# Mutating a minibinder against a DUF488 protein

The target is the DUF488 domain-containing protein from *Avibacterium avium*.

Target sequence: MRFTVKRIYDKDFSQNDFRVLLDRLWPRGVSKLNAHITLWEKELSPSSELRKRYHRAEMPYSEFAQQYTQELTQNTELVQDFLQKIANQNEVVLITAVKDIAHSHVPILLKMLENDLNR

Starting binder: HEEEEEEKEEKELEQYKEFLINFFKEHGGSEEKQEEYIKELDEIMKEYRIDKDVDRFFNLMEDVIDDFIGDNEELFDEFQKQFDELMKKIEKEQ

Modelled complex:
């Protein structure tokens, strides 16, 4: 299984992409009919408290990454349930509305998913 | 052209802010909590007028929405329904 990461506003989606939205709220300005989202996994996103502190610049990305990783390890059933939903896919497209993906929650979740799949 | 686009953008963000205010008043608890959320939205709008950063505006507004909704799935579903209706109206008017 292979993961790719795209922003919901990118224009290079394939018609048959297995598209997983990882944001808690639906992306503004995006039609649900036109987005062709296969799974909306809002429960895998960072907690509201953690995201609020990070958006207000109360922590560096490294601390955000550590705390979000801790949230995910404390909710392993959510991660395992997601892995079961995608088990039959060869390629999964992870999607977010976030502009700066490199400093978002997506790389952190991706690393955890890849580690779990290599077990 | 840049000034006209910023003026149109600000008006759209004011419409979004007014939508949020109405949603908080319709579904909020005490008037004191409603006023606290509304003040936070006003501060976010003031910050946008200074830095013109639309992405930061929406990040902060969405944080307020998440705080308001909490774990209330029914309220989350109602918010998404009303937001989708707003976006459809805006698309028709354009």
């Amino acid at each position: 299984m292979r993961f790719t990461v795209k922003r919901i506003y990118d224009k290079d989606f394939s018609q048959n992409d297995f598209r997983v939205l990882l944001d808690r709220l639906w992306p503004r300005g995006v039609s649900k009919l036109n987005a062709h989202i296969t799974l909306w996994e809002k429960e895998l996103s960072p907690s509201s408290e953690l995201r609020k502190r990070y958006h207000r610049a109360e922590m560096p990305y490294s601390e955000f990454a550590q705390q979000y990783t801790q949230e995910l390890t404390q909710n392993t059933e959510l991660v395992q349930d997601f892995l079961q939903k995608i088990a039959n896919q060869n390629e999964v497209v992870l999607i977010t509305a976030v502009k700066d993906i490199a400093h978002s929650h997506v790389p952190i979740l991706l690393k955890m998913l890849e580690n779990d799949l290599n077990r | 052209h840049e000034e006209e686009e910023e003026e149109k953008e600000e008006k759209e963000l004011e419409q979004y802010k007014e939508f949020l205010i109405n949603f908080f008043k319709e579904h909020g608890g005490s008037e004191e909590k409603q006023e606290e959320y509304i003040k936070e939205l006003d501060e976010i709008m003031k910050e946008y007028r200074i830095d013109k950063d639309v992405d930061r505006f929406f990040n902060l507004m969405e944080d307020v929405i998440d705080d308001f909704i909490g774990d209330n799935e029914e309220l989350f579903d109602e918010f998404q329904k009303q937001f989708d209706e707003l976006m459809k109206k805006i698309e028709k008017e354009q």

All structures and outcomes here are computed predictions, not laboratory measurements.

## Step 1. Are the binder mutations Asp67Glu and Lys81Glu likely to strengthen binding?

Result: No, they are probably neutral. Glu67, in the binder's third helix, keeps aspartate's salt bridge to target Lys52, suggesting that either acid can reach it. Position 81 has no lasting target contact before or after. The starting design remains the running best.

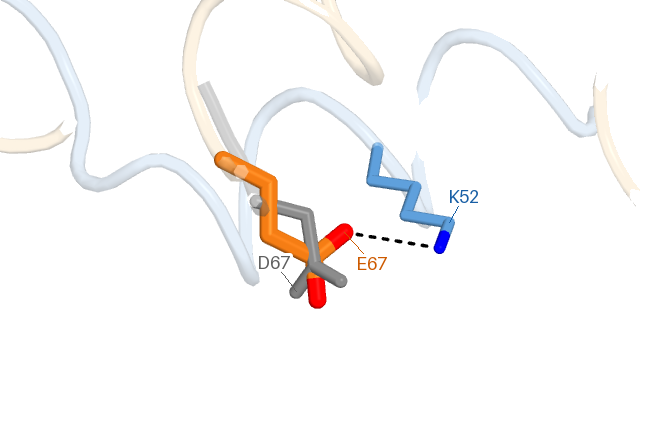
Asp67Glu beside target Lys52, with the old side chain gray, the new one orange and target residues blue. Dashes in these pictures mark polar contacts in a single prediction; the discussion ignores those that don't recur across predictions.

## Step 2. Do Asp55Tyr and Asp63Gln help or hurt?

Result: They hurt predicted binding badly and are dropped. Both sit in helix 3, where Asp55 pairs with target Arg28 and Lys99, and Asp63 bridges to target Arg51 while touching Lys52 and His55. The mutant cannot be placed confidently, plausibly because two charges that complement this basic surface are gone.

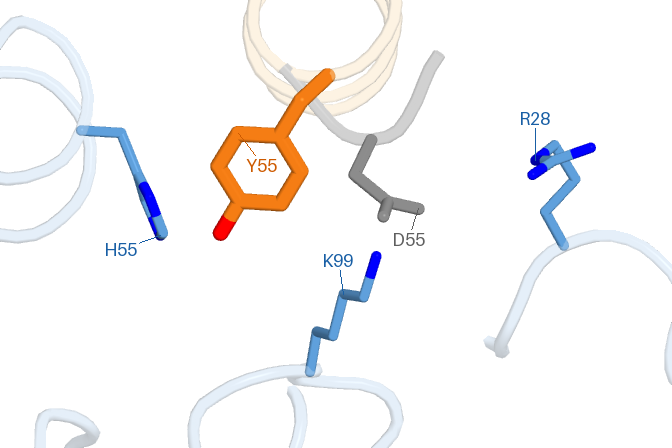
Asp55Tyr with target Arg28, His55 and Lys99.

## Step 3. Do Glu40Tyr and Glu62Arg hurt binding?

Result: Yes, predicted binding falls sharply, so neither stays. Glu40 in helix 2 forms a salt bridge with target Arg56, and Glu62 in helix 3 rests against target Leu25. No reliable complex emerges for the mutant. Losing two acids and adding an arginine may suit this arginine-rich site poorly.

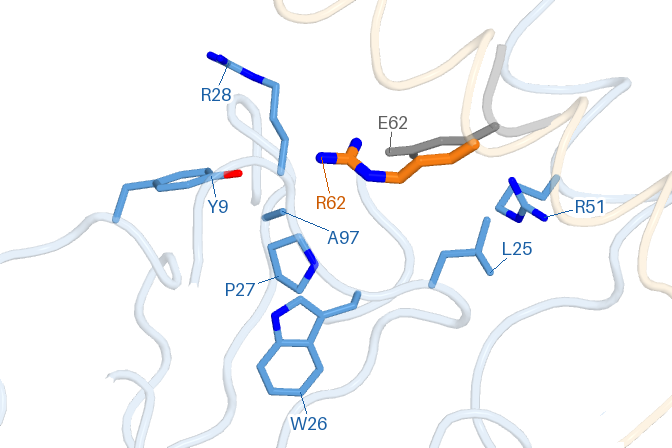
Glu62Arg with target residues including Leu25, Arg28 and Arg51.

## Step 4. Can you tell whether Asn59Leu and Asp63Ser damage the interface?

Result: Binding likely holds, and the running best is unchanged. Leu59 lies against target His55, as asparagine did. Ser63 trades the salt bridge with target Arg51 for a hydrogen bond and touches Ser48 and Lys52. Binder Glu40 gains a bridge to target Lys52, which may help compensate.

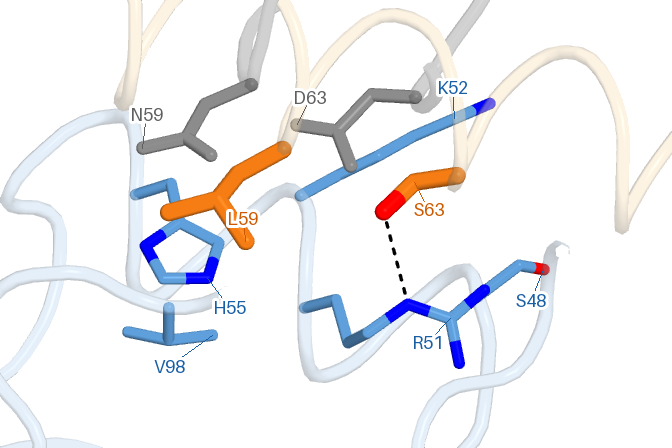
Asp63Ser and Asn59Leu with target Ser48, Arg51, Lys52 and His55.

## Step 5. Are Asp63Gln and Phe76Met likely to strengthen binding?

Result: No, they probably weaken it, and both are discarded. Phe76, in helix 4, nestles against target Leu25, Trp40 and Lys42. Flexible methionine may fill that space less well, while glutamine removes the charge facing target Arg51. The mutant's placement is too uncertain to check either idea.

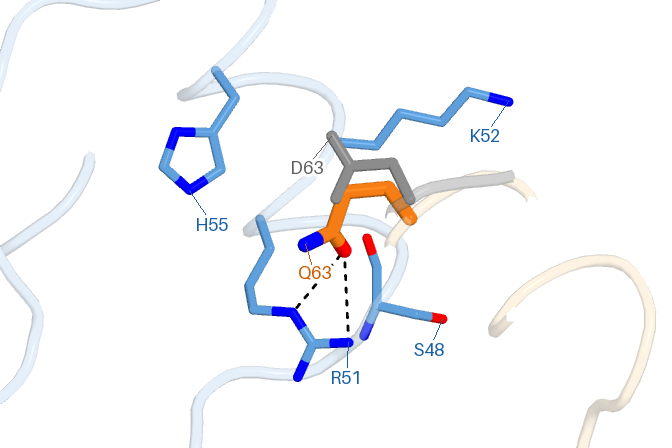
Asp63Gln with target Ser48, Arg51, Lys52 and His55.

## Step 6. Do Phe58Tyr and Glu74Lys help or hurt?

Result: Neither, by prediction, so the running best stands. Tyr58 in helix 3 leans on target Arg28 just as phenylalanine does, so the added hydroxyl seems tolerated. Position 74 makes no persistent target contact with either charge.

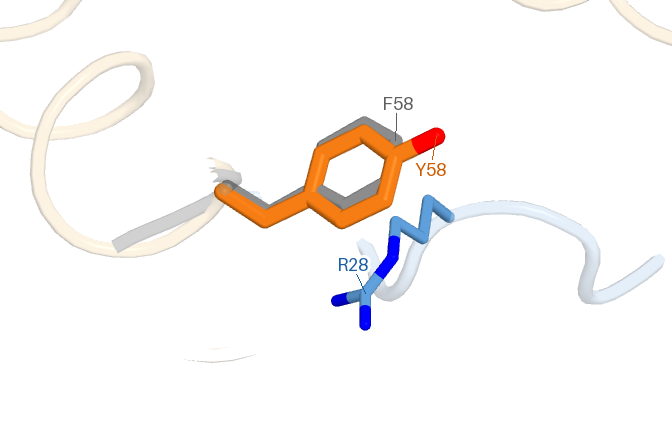
Phe58Tyr beside target Arg28.

## Step 7. Do Glu73Gln and Phe83Gln hurt binding?

Result: No, they are predicted to help, and this becomes the running best. Both lie in helix 4. Glu73 bridged to target Lys42 but sat near target Glu43; neutral Gln73 only grazes Lys42, giving up the attraction while presumably easing the repulsion. Gln83 keeps phenylalanine's contact with target Arg28. Elsewhere, binder Gln80 meets target Trp26, and binder Ile65 leaves target Leu25. Either mutation could account for the gain.

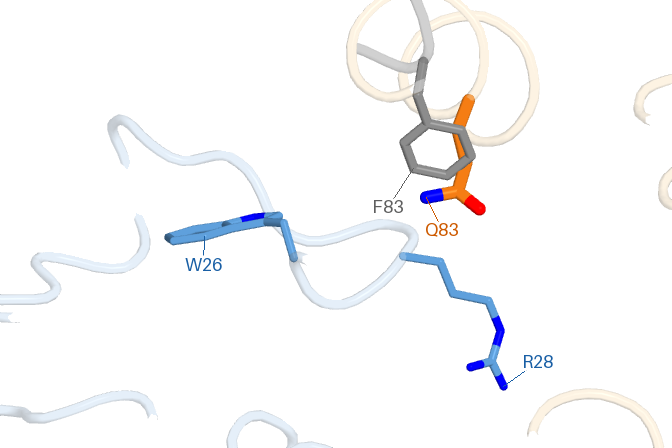
Phe83Gln with target Trp26 and Arg28.

## Step 8. Can you tell whether Asp63His and Met87Lys damage the interface?

Result: Binding likely suffers greatly, and the pair is rejected. Met87 in helix 4 touches target Gly29, and the mutant has no dependable binding position. Histidine removes the charge paired with target Arg51, while lysine brings positive charge toward the loop carrying target Arg28; either could be responsible.

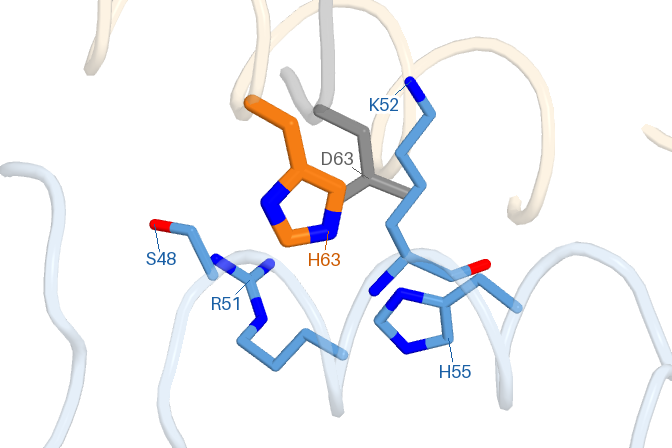
Asp63His with target Ser48, Arg51, Lys52 and His55.

## Step 9. Are Asn59Gln and Glu62Asp likely to strengthen binding?

Result: No, they are probably neutral and are not kept. Gln59 adds a hydrogen bond to its contact with target His55, without evident benefit. In the running best, Glu62 touches target Leu25 and bridges to Arg28, and the shorter Asp62 does both too.

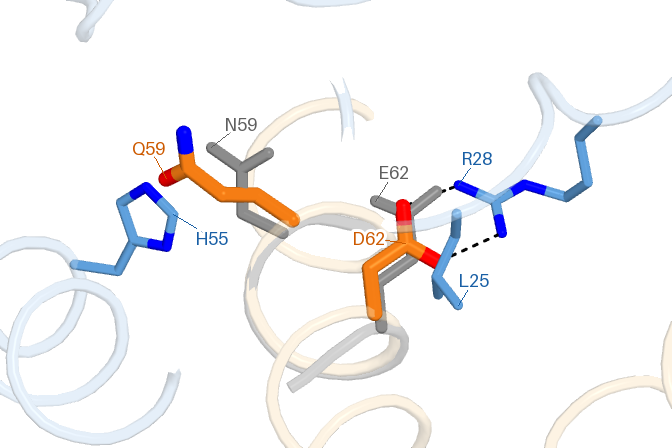
Glu62Asp and Asn59Gln with target Leu25, Arg28 and His55.

## Step 10. Do Asp63Glu and Phe76Tyr help or hurt?

Result: They hurt in the prediction and are set aside. Glu63 keeps the salt bridge to target Arg51 but loses Lys52 and His55, hinting that charge alone is not enough. Tyr76 stays against target Trp40 and hydrogen-bonds to the Trp26 backbone, but gives up Leu25.

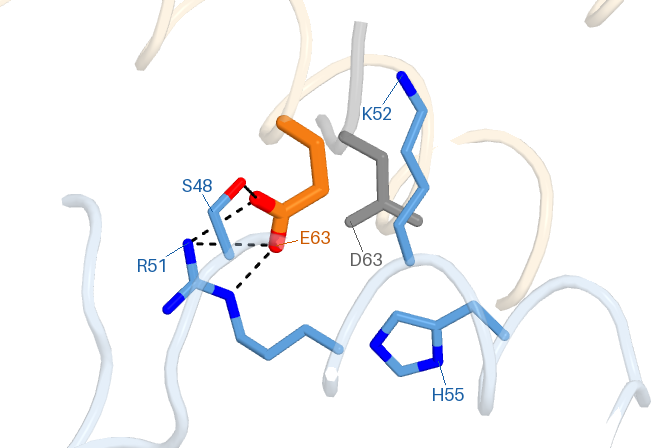
Asp63Glu with target Ser48, Arg51, Lys52 and His55.

## Step 11. Do Glu47Tyr and Leu60Val hurt binding?

Result: Yes, predicted binding weakens, so both are dropped. Glu47 in helix 2 bridges to target Arg56, whereas tyrosine finds no stable partner. Leu60 in helix 3 reaches target His55 and Arg56, but the shorter valine only brushes His55. Both changes appear to loosen the hold on the same target helix.

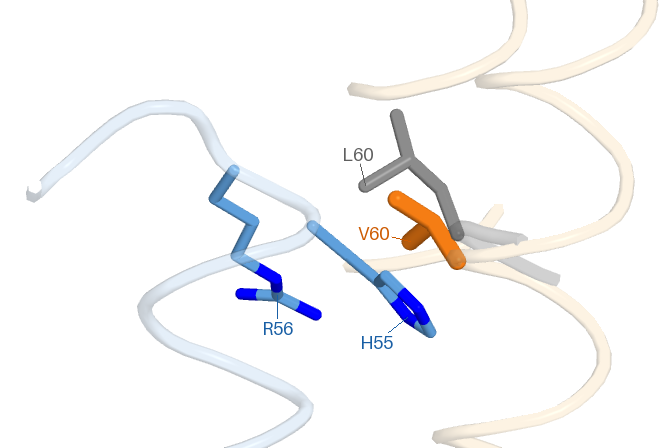
Leu60Val with target His55 and Arg56.

## Step 12. Can you tell whether Glu62Gln and Phe76Ser damage the interface?

Result: Binding likely suffers, and neither is kept. Gln62 still touches target Leu25 but, being uncharged, loses the salt bridge to Arg28. Ser76 is apparently too small to replace the ring against target Leu25 and Trp40, and makes no sustained contact.

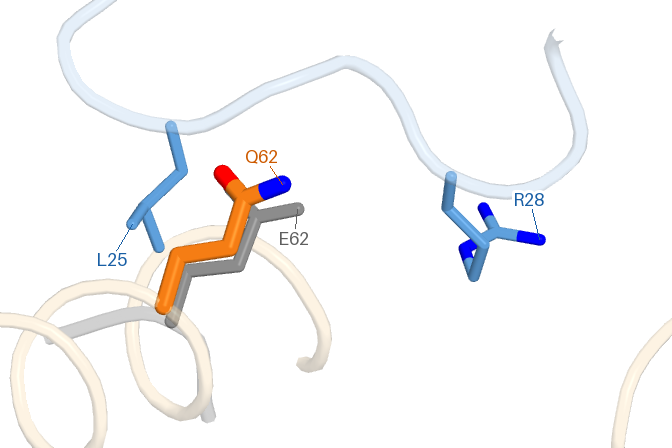
Glu62Gln with target Leu25 and Arg28.

## Step 13. Are Leu60Asn and Asp63Ile likely to strengthen binding?

Result: No, they probably weaken it severely and are discarded. No trustworthy complex is predicted. A polar residue replaces the leucine against target His55 and Arg56, and a hydrophobic one replaces the acid facing Arg51, so both may mismatch their surroundings.

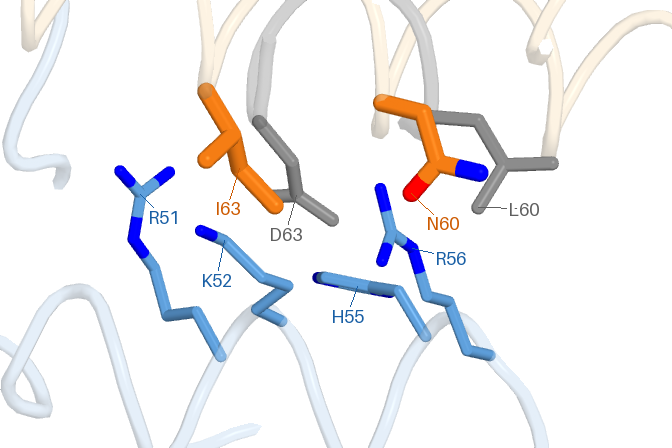
Asp63Ile and Leu60Asn with target Arg51, Lys52, His55 and Arg56.

## Step 14. Do Phe58Tyr and Gln80Leu help or hurt?

Result: Neither, according to the prediction, so the running best stays. Tyr58 again preserves the contact with target Arg28. Leu80 in helix 4 sits against target Trp26 as glutamine does, and its greater hydrophobicity brings no apparent advantage.

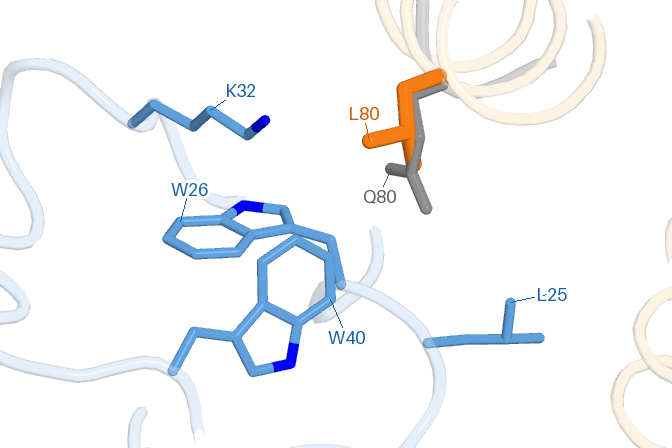
Gln80Leu with target Leu25, Trp26, Lys32 and Trp40.

## Step 15. Do Phe58Leu and Asp63Tyr hurt binding?

Result: Yes, binding is predicted to weaken, and the pair is dropped. Leu58 still touches target Arg28. Tyr63 contacts target Ser48 and hydrogen-bonds to Lys52, but loses Arg51 and His55. Binder Asp55, Glu62 and Asp67 also lose salt bridges, which a new one from Glu40 to target Arg56 seemingly cannot offset.

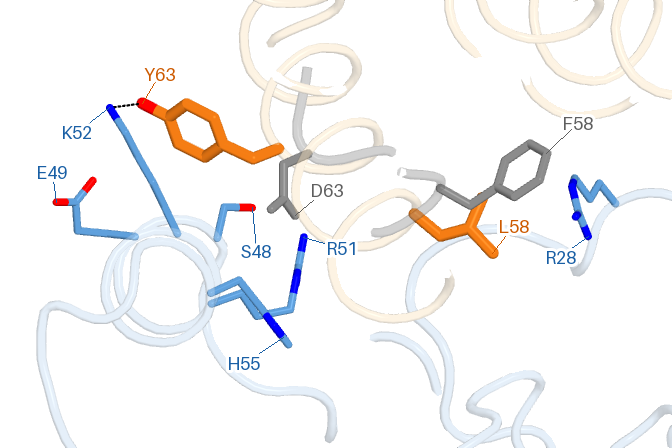
Asp63Tyr and Phe58Leu with target residues including Arg28, Arg51, Lys52 and His55.

## Step 16. Can you tell whether Asn59Leu and Met87Asn damage the interface?

Result: No, they likely benefit binding greatly, and both are kept. Where Met87 touched only target Gly29, Asn87 hydrogen-bonds to the backbone of Pro27, Gly29 and Val30 and fits against the loop from Arg28 to Ser31. Its small amide, able to donate and accept hydrogen bonds, seems well suited to exposed backbone.

Leu59 keeps the contact with target His55. Binder Asp84 gains a hydrogen bond to the target's Lys32 backbone and Gln80 shifts from target Trp26 to Trp40, while Glu62 and Gln83 let go of target Arg28. The contacts point toward Asn87, but neither mutation is tested alone.

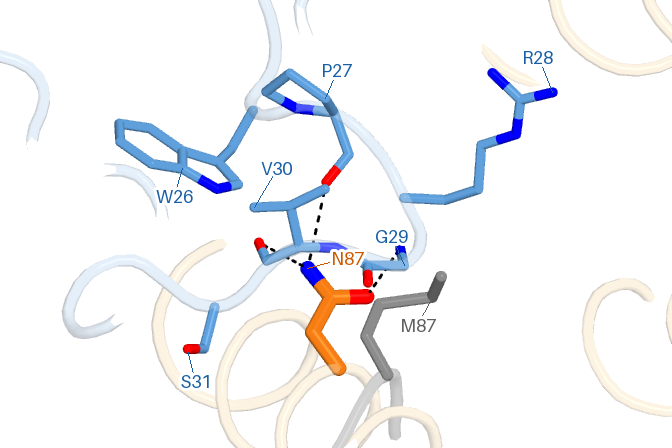
Met87Asn with target Trp26 through Ser31, the old binder overlaid on the new pose.

## What this target wants from a binder

The overall best design carries Asn59Leu, Glu73Gln, Phe83Gln and Met87Asn. Its interface is confidently modelled, and its predicted binding is far better than the starting design's.

Final binder: HEEEEEEKEEKELEQYKEFLINFFKEHGGSEEKQEEYIKELDEIMKEYRIDKDVDRFFLLMEDVIDDFIGDNQELFDEFQKQQDELNKKIEKEQ

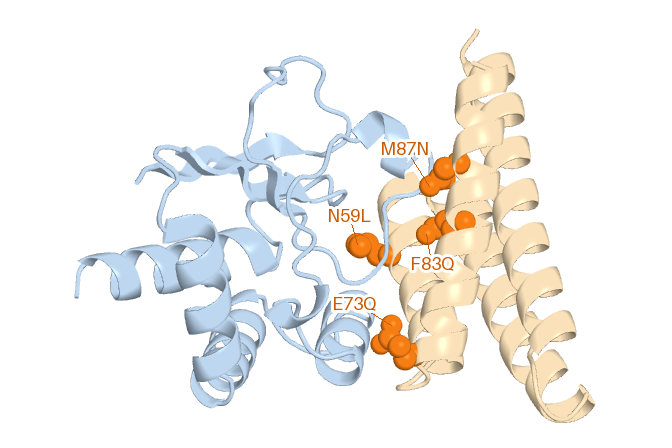
The whole final complex, with the target pale blue, the binder pale orange and mutated side chains as orange spheres.

The predictions favor acids facing the target's basic residues: binder Glu47 with target Arg56, Asp55 with Arg7 and Lys99, Asp63 and Asp66 with Arg51, and Asp67 with Lys52. Position 63 seems to need a small polar side chain. Serine is tolerated, while every pair with a larger residue there fares worse.

They also favor substantial nonpolar side chains at binder positions 58 (phenylalanine or tyrosine against target Arg28), 60 (leucine against His55 and Arg56) and 76 (phenylalanine against Leu25 and Trp40). Along the target's Trp26 to Ser31 loop, the best design uses hydrogen-bonding groups: binder Gln83, Asn87 and Glu91.

With the caution that mutations always come in pairs, the predictions argue against removing the acids that face basic residues from helices 2 and 3, shrinking Leu60 or Phe76, or placing positive charge at 62 or 87.